Edits to a minibinder against the Obg domain

The binder covered a short helix and its neighbouring loops and strand on the Obg domain of the GTPase Obg from Porphyromonas gingivalis, a surface that mixed aromatic and aliphatic side chains with charged ones.

Target sequence: SNFVDYVKIYCRSGKGGRGSTHFRREKYIPKGGPDGGDGGRGGHVFLRGNRNYWTLLHLRYDRHIMATNGQSGGAKRSTGANGEDRIIEVPCGTAVYDADTGEFITDITEHGQQVMLLQGGRGGHGNTFFKTATNQAPRYAQPGEPAQERMVIMQLKML

Starting binder, 65 residues: NEIVAEALREFLAFAERNRGKRSAAREIHERAERLGDLMVREGSSDEEIPAFIRLVHEIMKGNAQ

Folding the sequences together gives this model.
């Protein structure tokens, strides 16, 4: 008979960090030009086939998988650090479905096969990015893009 | 925790009796699920549960072949 190992998990990518609104500080000058840097990207969530995994049991007890957010940009055009990615290791032969709709997402069939499940949010541009000939001191920066999130069902047939 | 320790000994004894038998893989997995659930209920540490899961993967590898 067919046995189906089954888990339902929550996944969330990281949000992008915001860009910085910052201006250089120079002695005897009230306001320098813009020097705000970009935010970093949020971490991605990947699925990866791994021949050393023979069940989905590791996910039964770790059902909230979250990548980390990108950090905000800083002064002196410093770019915020990217968030850390999360890789969900699954046995080869794992099928993945959207838990809310039942829709098939992907099938992981080979060791080392890697599929992006959720994309991390882009970092926002700092005010330096928006400098133009007609706007030499922008007083705004972009926020980071939001995280993606999804409930998924993973199934593995055993025997 | 004595409850968990006793359950683990029973699981390991069952797995050893059925070493290498493909026909037992389903029941080994089902018993592993019950023990993992017990470990969570009994407050087993963040280190103990992953260690148990790694052990189960090794046992299942031996019985899937």
């Amino acid at each position: 008979s067919n046995f189906v190992d089954y888990v339902k998990i929550y996944c969330r990518s990281g949000k992008g960090g915001r860009g910085s609104t910052h201006f250089r500080r120079e002695k005897y000058i009230p306001k320098g030009g813009p020097d705000g840097g970009d935010g970093g990207r949020g971490g991605h969530v990947f699925l990866r086939g791994n021949r050393n995994y023979w069940t989905l049991l590791h996910l039964r007890y770790d059902r909230h998988i979250m990548a980390t957010n990108g950090q905000s940009g800083g002064a002196k055009r410093s770019t915020g650090a990217n968030g850390e990615d999360r890789i969900i290791e699954v046995p080869c032969g794992t099928a993945v479905y959207d838990a809310d709709t039942g829709e098939f997402i992907t099938d992981i069939t080979e060791h080392g096969q890697q599929v992006m499940l959720l994309q991390g949010g882009r970092g926002g541009h700092g005010n330096t990015f928006f400098k133009t000939a007609t706007n030499q001191a922008p007083r705004y920066a972009q926020p980071g893009e939001p995280a993606q999130e999804r409930m998924v069902i993973m199934q593995l047939k055993m025997l | 925790n004595e409850i968990v320790a006793e359950a683990l000994r029973e699981f390991l004894a069952f797995a050893e009796r059925n070493r290498g038998k493909r026909s037992a893989a389903r029941e080994i997995h089902e018993r592993a699920e019950r023990l993992g659930d017990l470990m969570v209920r009994e407050g087993s540490s963040d280190e103990e549960i992953p260690a148990f899961i790694r052990l189960v993967h090794e046992i299942m590898k031996g019985n899937a072949q």

The binder's second helix lay against target Phe3, Asp5, Arg60 and Tyr61, and its third against target Trp54, Thr55, Leu57 and their neighbours. All structures and binding effects were computed, not measured. Each round edited the parent sequence, meaning the best binder up to that point, and edits were carried forward only where stated.

1. The first round changed histidine 29 and glycine 36, both in helix 2, to phenylalanine, and scored far below the parent sequence. Binder His29 had hydrogen-bonded to target Asp5 and rested against Phe3 and Thr55, while binder Gly36 had only grazed target Tyr61. The variant could not be placed reliably. Phenylalanine cannot donate that hydrogen bond, although bulk at position 36 may also have mattered.

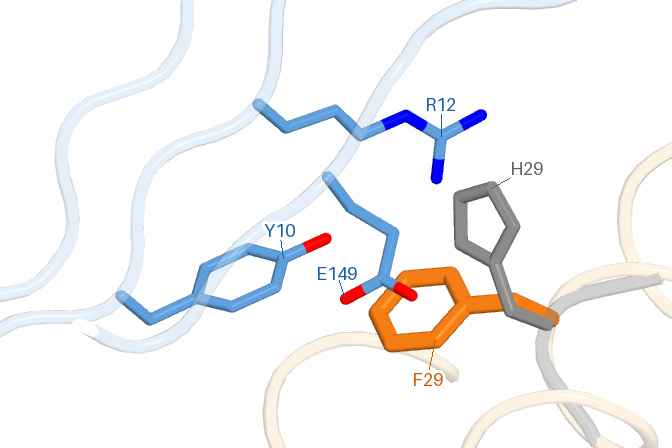
Histidine 29 to phenylalanine, with the old binder overlaid on the new pose, the old side chain gray, the new one orange, and target Tyr10, Arg12 and Glu149 blue. These views use one predicted model apiece and draw its polar contacts as dashes; a bond that most other predictions lack is treated as absent in the text.

2. Arginine 22 to phenylalanine with histidine 29 to asparagine, again in helix 2, came out behind in the prediction. Binder Arg22 had merely brushed target Leu159. No dependable complex emerged, but asparagine, though polar, may have been too small to replace histidine between target Asp5 and Thr55.

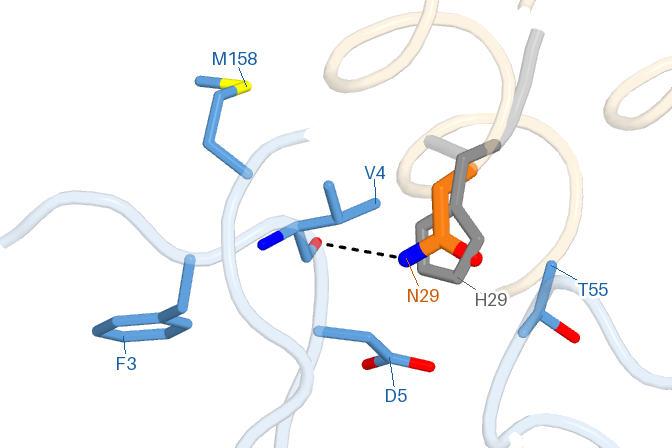
Histidine 29 to asparagine, with target Phe3, Val4, Asp5, Thr55 and Met158.

3. In helix 3, proline 50 to lysine and methionine 60 to lysine were predicted to diminish binding greatly. Binder Pro50 had lacked a steady partner, whereas Met60 had lain against target Thr55 and Met158. The new pose was uncertain; the cost of partly burying a charge at position 60 was a plausible cause.

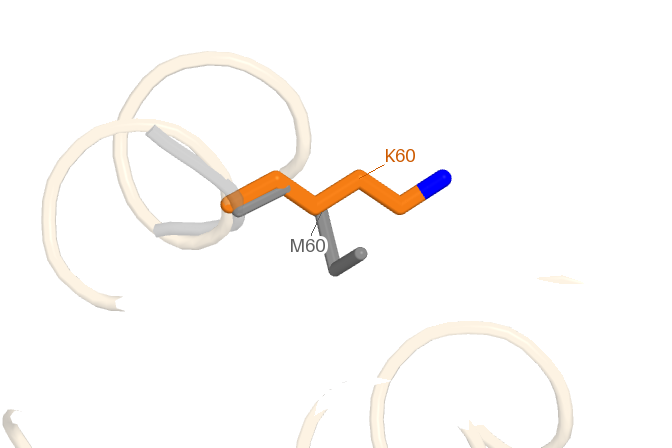
Methionine 60 to lysine, with the old binder overlaid on the new pose.

4. Three edits in helix 2, histidine 29 to glutamine, glycine 36 to leucine and aspartate 37 to tryptophan, scored far below the parent sequence. Binder Asp37 had formed a salt bridge with target Arg60 and hydrogen bonds with Tyr61. Tryptophan could not supply that charge, but with His29 also replaced and the binding mode unresolved, no single edit could be blamed.

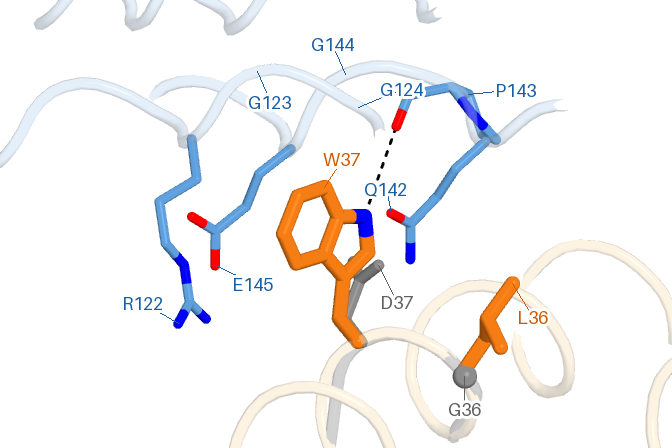
Aspartate 37 to tryptophan and glycine 36 to leucine, with the old binder overlaid on the new pose near target Arg122, Gln142 and Glu145.

5. Alanine 25 to isoleucine, alone in helix 2, came out ahead in the prediction. The alanine had touched target Leu159, whereas the isoleucine met target Phe3. Its larger, branched side chain probably offered the aromatic ring more nonpolar surface. The edit entered the parent sequence.

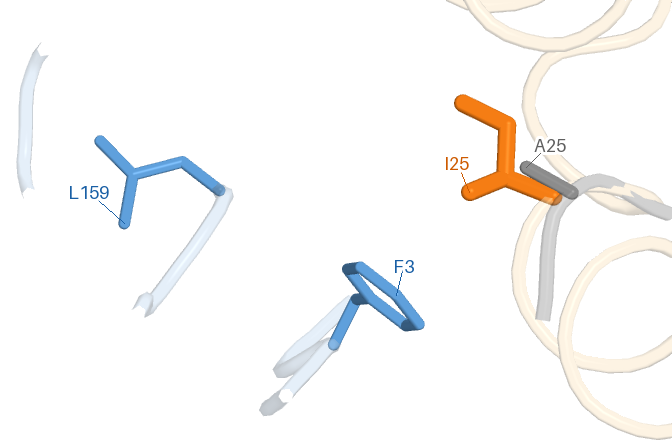
Alanine 25 to isoleucine, with target Phe3 and Leu159.

6. Alanine 13 to arginine in helix 1 and glycine 36 to leucine in helix 2 were predicted to boost binding. Position 13 had no steady target contact in either form. Binder Leu36 nestled against target Leu57, Arg60 and Tyr61, although backbone hydrogen bonds linking binder Glu33 and Asp37 to that tyrosine disappeared. Filling the space left by glycine was the likelier benefit, but it was not tested alone. Both edits were kept.

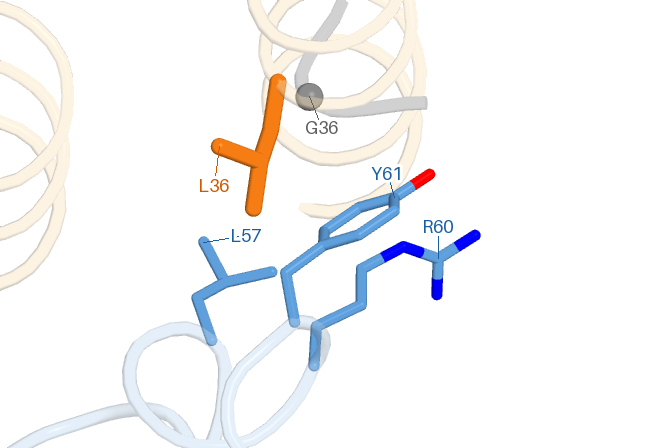
Glycine 36 to leucine, with target Leu57, Arg60 and Tyr61.

7. Valine 40 to isoleucine in helix 2, with methionine 60 to phenylalanine and lysine 61 to arginine in helix 3, came out far behind in the prediction. Binder Ile40 scarcely reached target Tyr61, binder Phe60 met target Trp54, Thr55 and Met158, and binder Arg61 stayed on Trp54. Meanwhile, binder Leu36 left target Arg60 and Tyr61, and binder Asp37 lost its salt bridge. Added bulk at one end of the interface may have loosened the other.

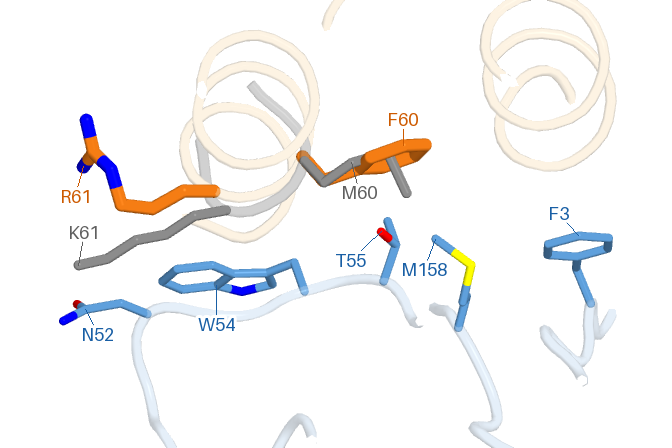
Methionine 60 to phenylalanine and lysine 61 to arginine, with target Trp54, Thr55 and Met158.

8. Isoleucine 25 to leucine, glutamate 33 to tryptophan and leucine 36 to aspartate, all in helix 2, scored far below the parent sequence. The edits removed the salt bridge from binder Glu33 to target Arg60 and put a charge where leucine had met target Leu57. Either could have been costly, but there was no trustworthy pose to inspect.

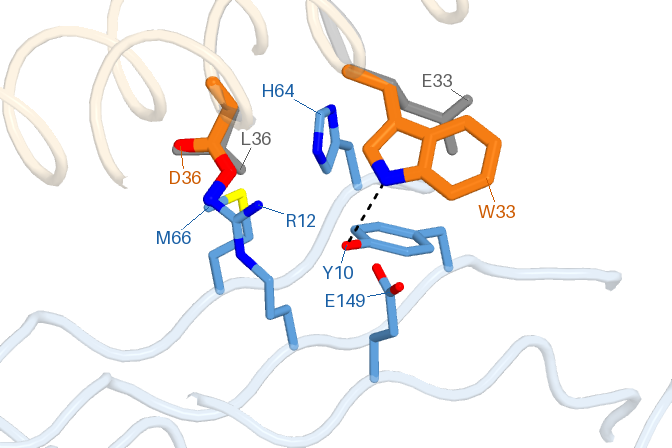
Leucine 36 to aspartate and glutamate 33 to tryptophan, with the old binder overlaid on the new pose near target Tyr10, Arg12 and His64.

9. Leucine 36 to glycine, joined in helix 3 by proline 50 to arginine and histidine 57 to asparagine, scored about level with the parent sequence. Binder Gly36 gave up the leucine's packing, and Arg50 found no steady partner. Binder Asn57 lost histidine's packing against target Tyr53 and Thr55 but kept its hydrogen bonds to the Trp54 and Thr55 backbone and the Thr55 side chain. The backbone hydrogen bonds with target Tyr61 returned, so gains and losses may have cancelled.

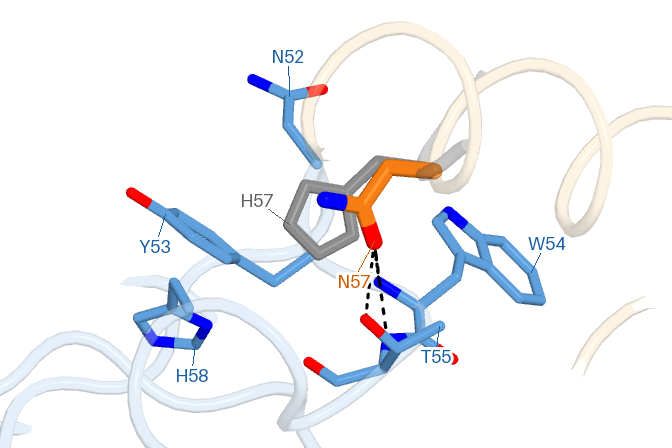
Histidine 57 to asparagine, with target Tyr53, Trp54 and Thr55.

10. Valine 40 to isoleucine, proline 50 to arginine and histidine 57 to asparagine scored above the parent sequence. Binder Asn57 again preserved the hydrogen bonds to the target loop. Target Tyr61 lost contact with binder Leu36 and Asp37 but was now surrounded by binder Ile40, Asp46, Ile49 and Arg50, with a hydrogen bond to Asp46. Better enclosure of the ring may have explained the gain. All three edits were carried forward.

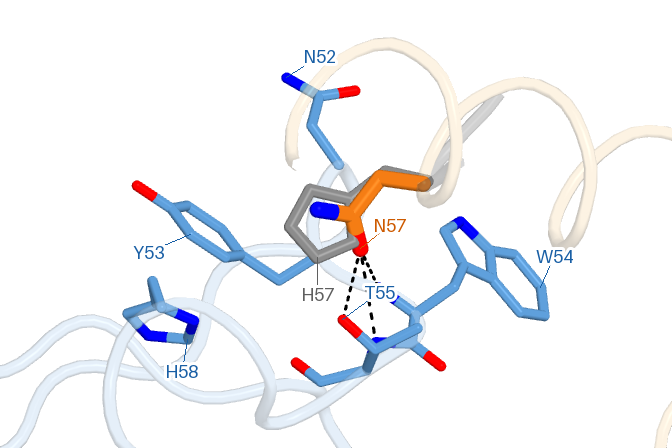
Histidine 57 to asparagine, beside target Asn52, Tyr53, Trp54, Thr55 and His58.

11. Isoleucine 40 to glutamate, glutamate 58 to arginine and methionine 60 to valine were predicted to diminish binding sharply. Binder Glu40 formed a salt bridge with target Arg60 and a hydrogen bond with Tyr61. In helix 3, Val60 touched target Trp54 and Thr55, while binder position 58 still made no steady contact. However, binder Glu33 lost its salt bridge to target Arg60, and binder His29 its hydrogen bond to target Asp5. The new polar contacts apparently did not repay those lost.

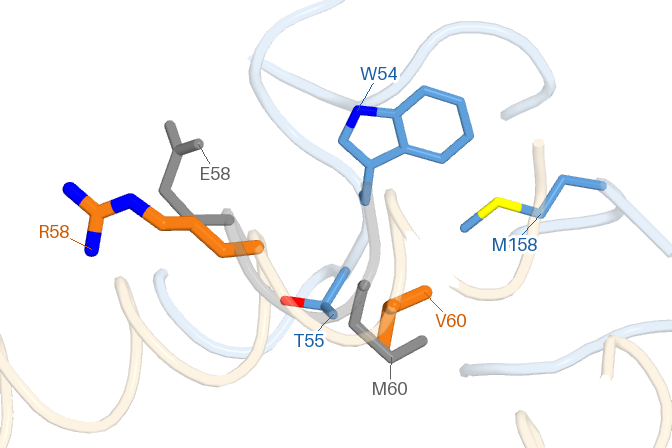
Methionine 60 to valine and glutamate 58 to arginine, with target Trp54, Thr55 and Met158.

12. With leucine 36 to glycine, asparagine 57 to histidine and methionine 60 to lysine, the binder came out far behind in the prediction, and its position on the target was uncertain. The first two edits restored residues that the starting complex had accommodated. Suspicion therefore fell on lysine, which, as in round 3, replaced a nonpolar contact with target Thr55.

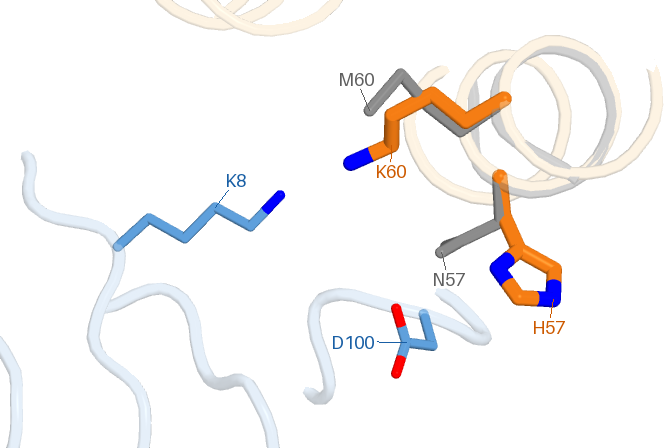
Asparagine 57 to histidine and methionine 60 to lysine, with the old binder overlaid on the new pose near target Lys8 and Asp100.

13. Isoleucine 40 to tyrosine, isoleucine 53 to serine and lysine 61 to leucine scored far below the parent sequence. Binder Ile53, in helix 3, had pressed against target Leu57, His58 and Tyr61, while binder Ile40 and Lys61 had met target Tyr61 and Trp54, respectively. No convincing pose was found. A small polar serine probably could not fill that central space, though the other edits may have contributed.

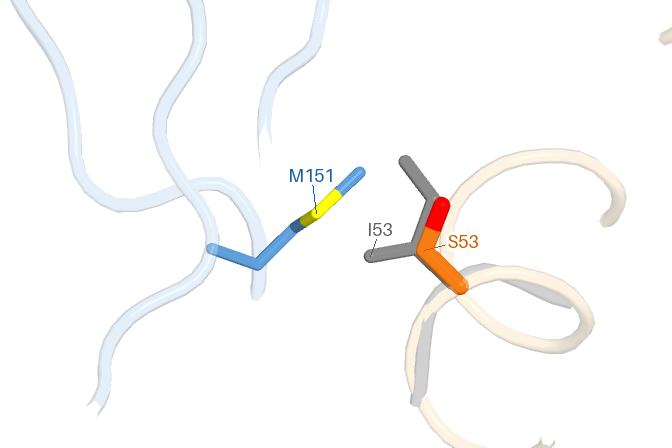
Isoleucine 53 to serine, with the old binder overlaid on the new pose near target Met151.

14. Glutamate 33 to glutamine, in helix 2, left predicted binding about unchanged. The glutamate had paired with target Arg60 but sat near the like charge of target Asp5. Glutamine gave up the salt bridge, remained against Arg60 and hydrogen-bonded to Asp5, apparently an even exchange. The parent sequence kept glutamate.

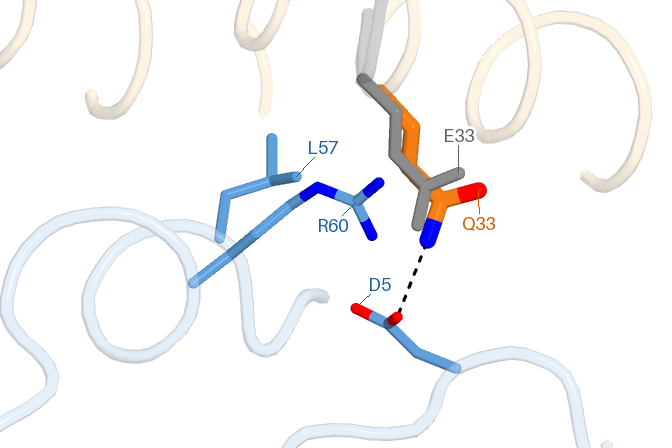
Glutamate 33 to glutamine, with target Asp5, Leu57 and Arg60.

15. Aspartate 46 to glutamate and lysine 61 to serine, toward opposite ends of helix 3, came out behind in the prediction. Binder Glu46 still touched target Tyr61 but lost the hydrogen bond, and binder Ile53 parted from that ring. Binder Ser61 remained against target Trp54. The longer acid may have fitted the tyrosine poorly, or serine may have covered less of the tryptophan.

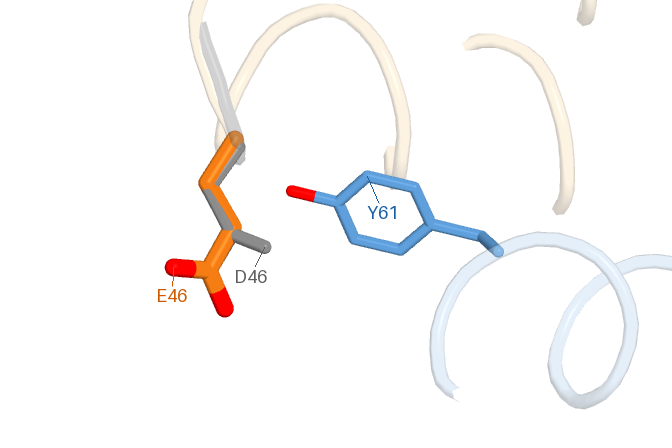
Aspartate 46 to glutamate, with target Tyr61.

16. Asparagine 57 to glutamine, alone in helix 3, was predicted to diminish binding. Glutamine kept the hydrogen bonds to target Trp54 and Thr55 and added packing against Tyr53 and Thr55, while binder Asp46 lost its packing against target Tyr61. These contacts did not clearly explain the decline.

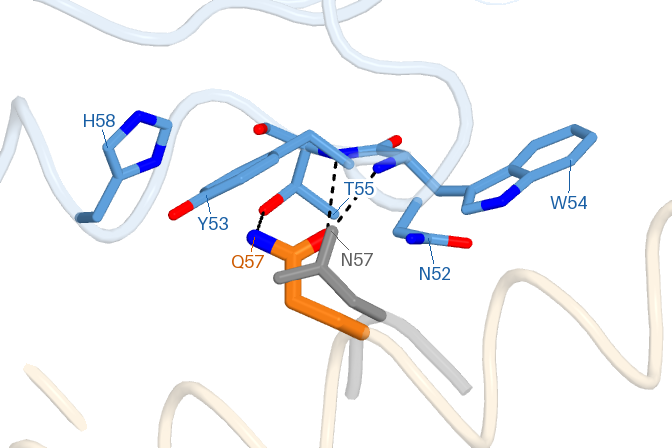
Asparagine 57 to glutamine, with target Tyr53, Trp54 and Thr55.

The best design was that of round 10, which scored far above the start and had a confidently predicted interface. Its new residues were Arg13, Ile25, Leu36, Ile40, Arg50 and Asn57.

Final binder: NEIVAEALREFLRFAERNRGKRSAIREIHERAERLLDLMIREGSSDEEIRAFIRLVNEIMKGNAQ

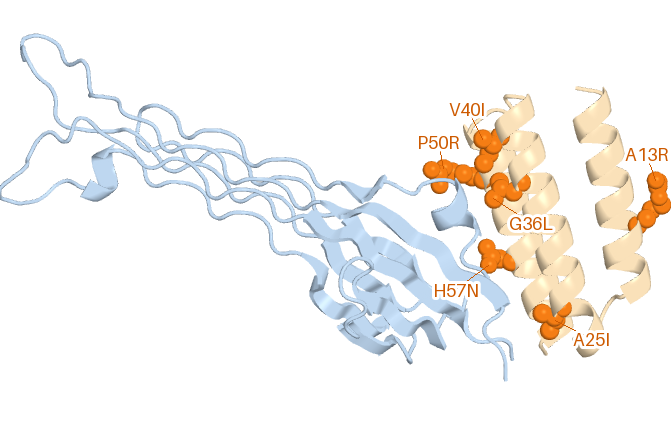
The whole final complex, with the target pale blue, the binder pale orange and side chains that differ from the start as orange spheres.

The predictions favored a nonpolar centre, with binder Leu36, Ile53 and Val56 over target Leu57, and an enclosure for target Tyr61 built from binder Ile40, Ile49, Arg50, Ile53 and the hydrogen-bonding Asp46. Along the target's Trp54 and Thr55, they favored asparagine over glutamine at binder position 57, supported by Met60, Lys61 and Ala64. Isoleucine was preferred to alanine at binder position 25, although its contact with target Phe3 was not evident in the final complex.

At the charged edge, the favored design paired binder His29 with target Asp5 and binder Asp37 with target Arg60, while binder position 33 accepted glutamate or glutamine. The predictions argued against replacing His29 or Asp37, placing acids at binder positions 36 or 40, shrinking Ile53 to serine, or exchanging Met60 for lysine, phenylalanine or valine. Those cautions came from combined edits and were less certain than the single-edit comparisons at positions 25, 33 and 57.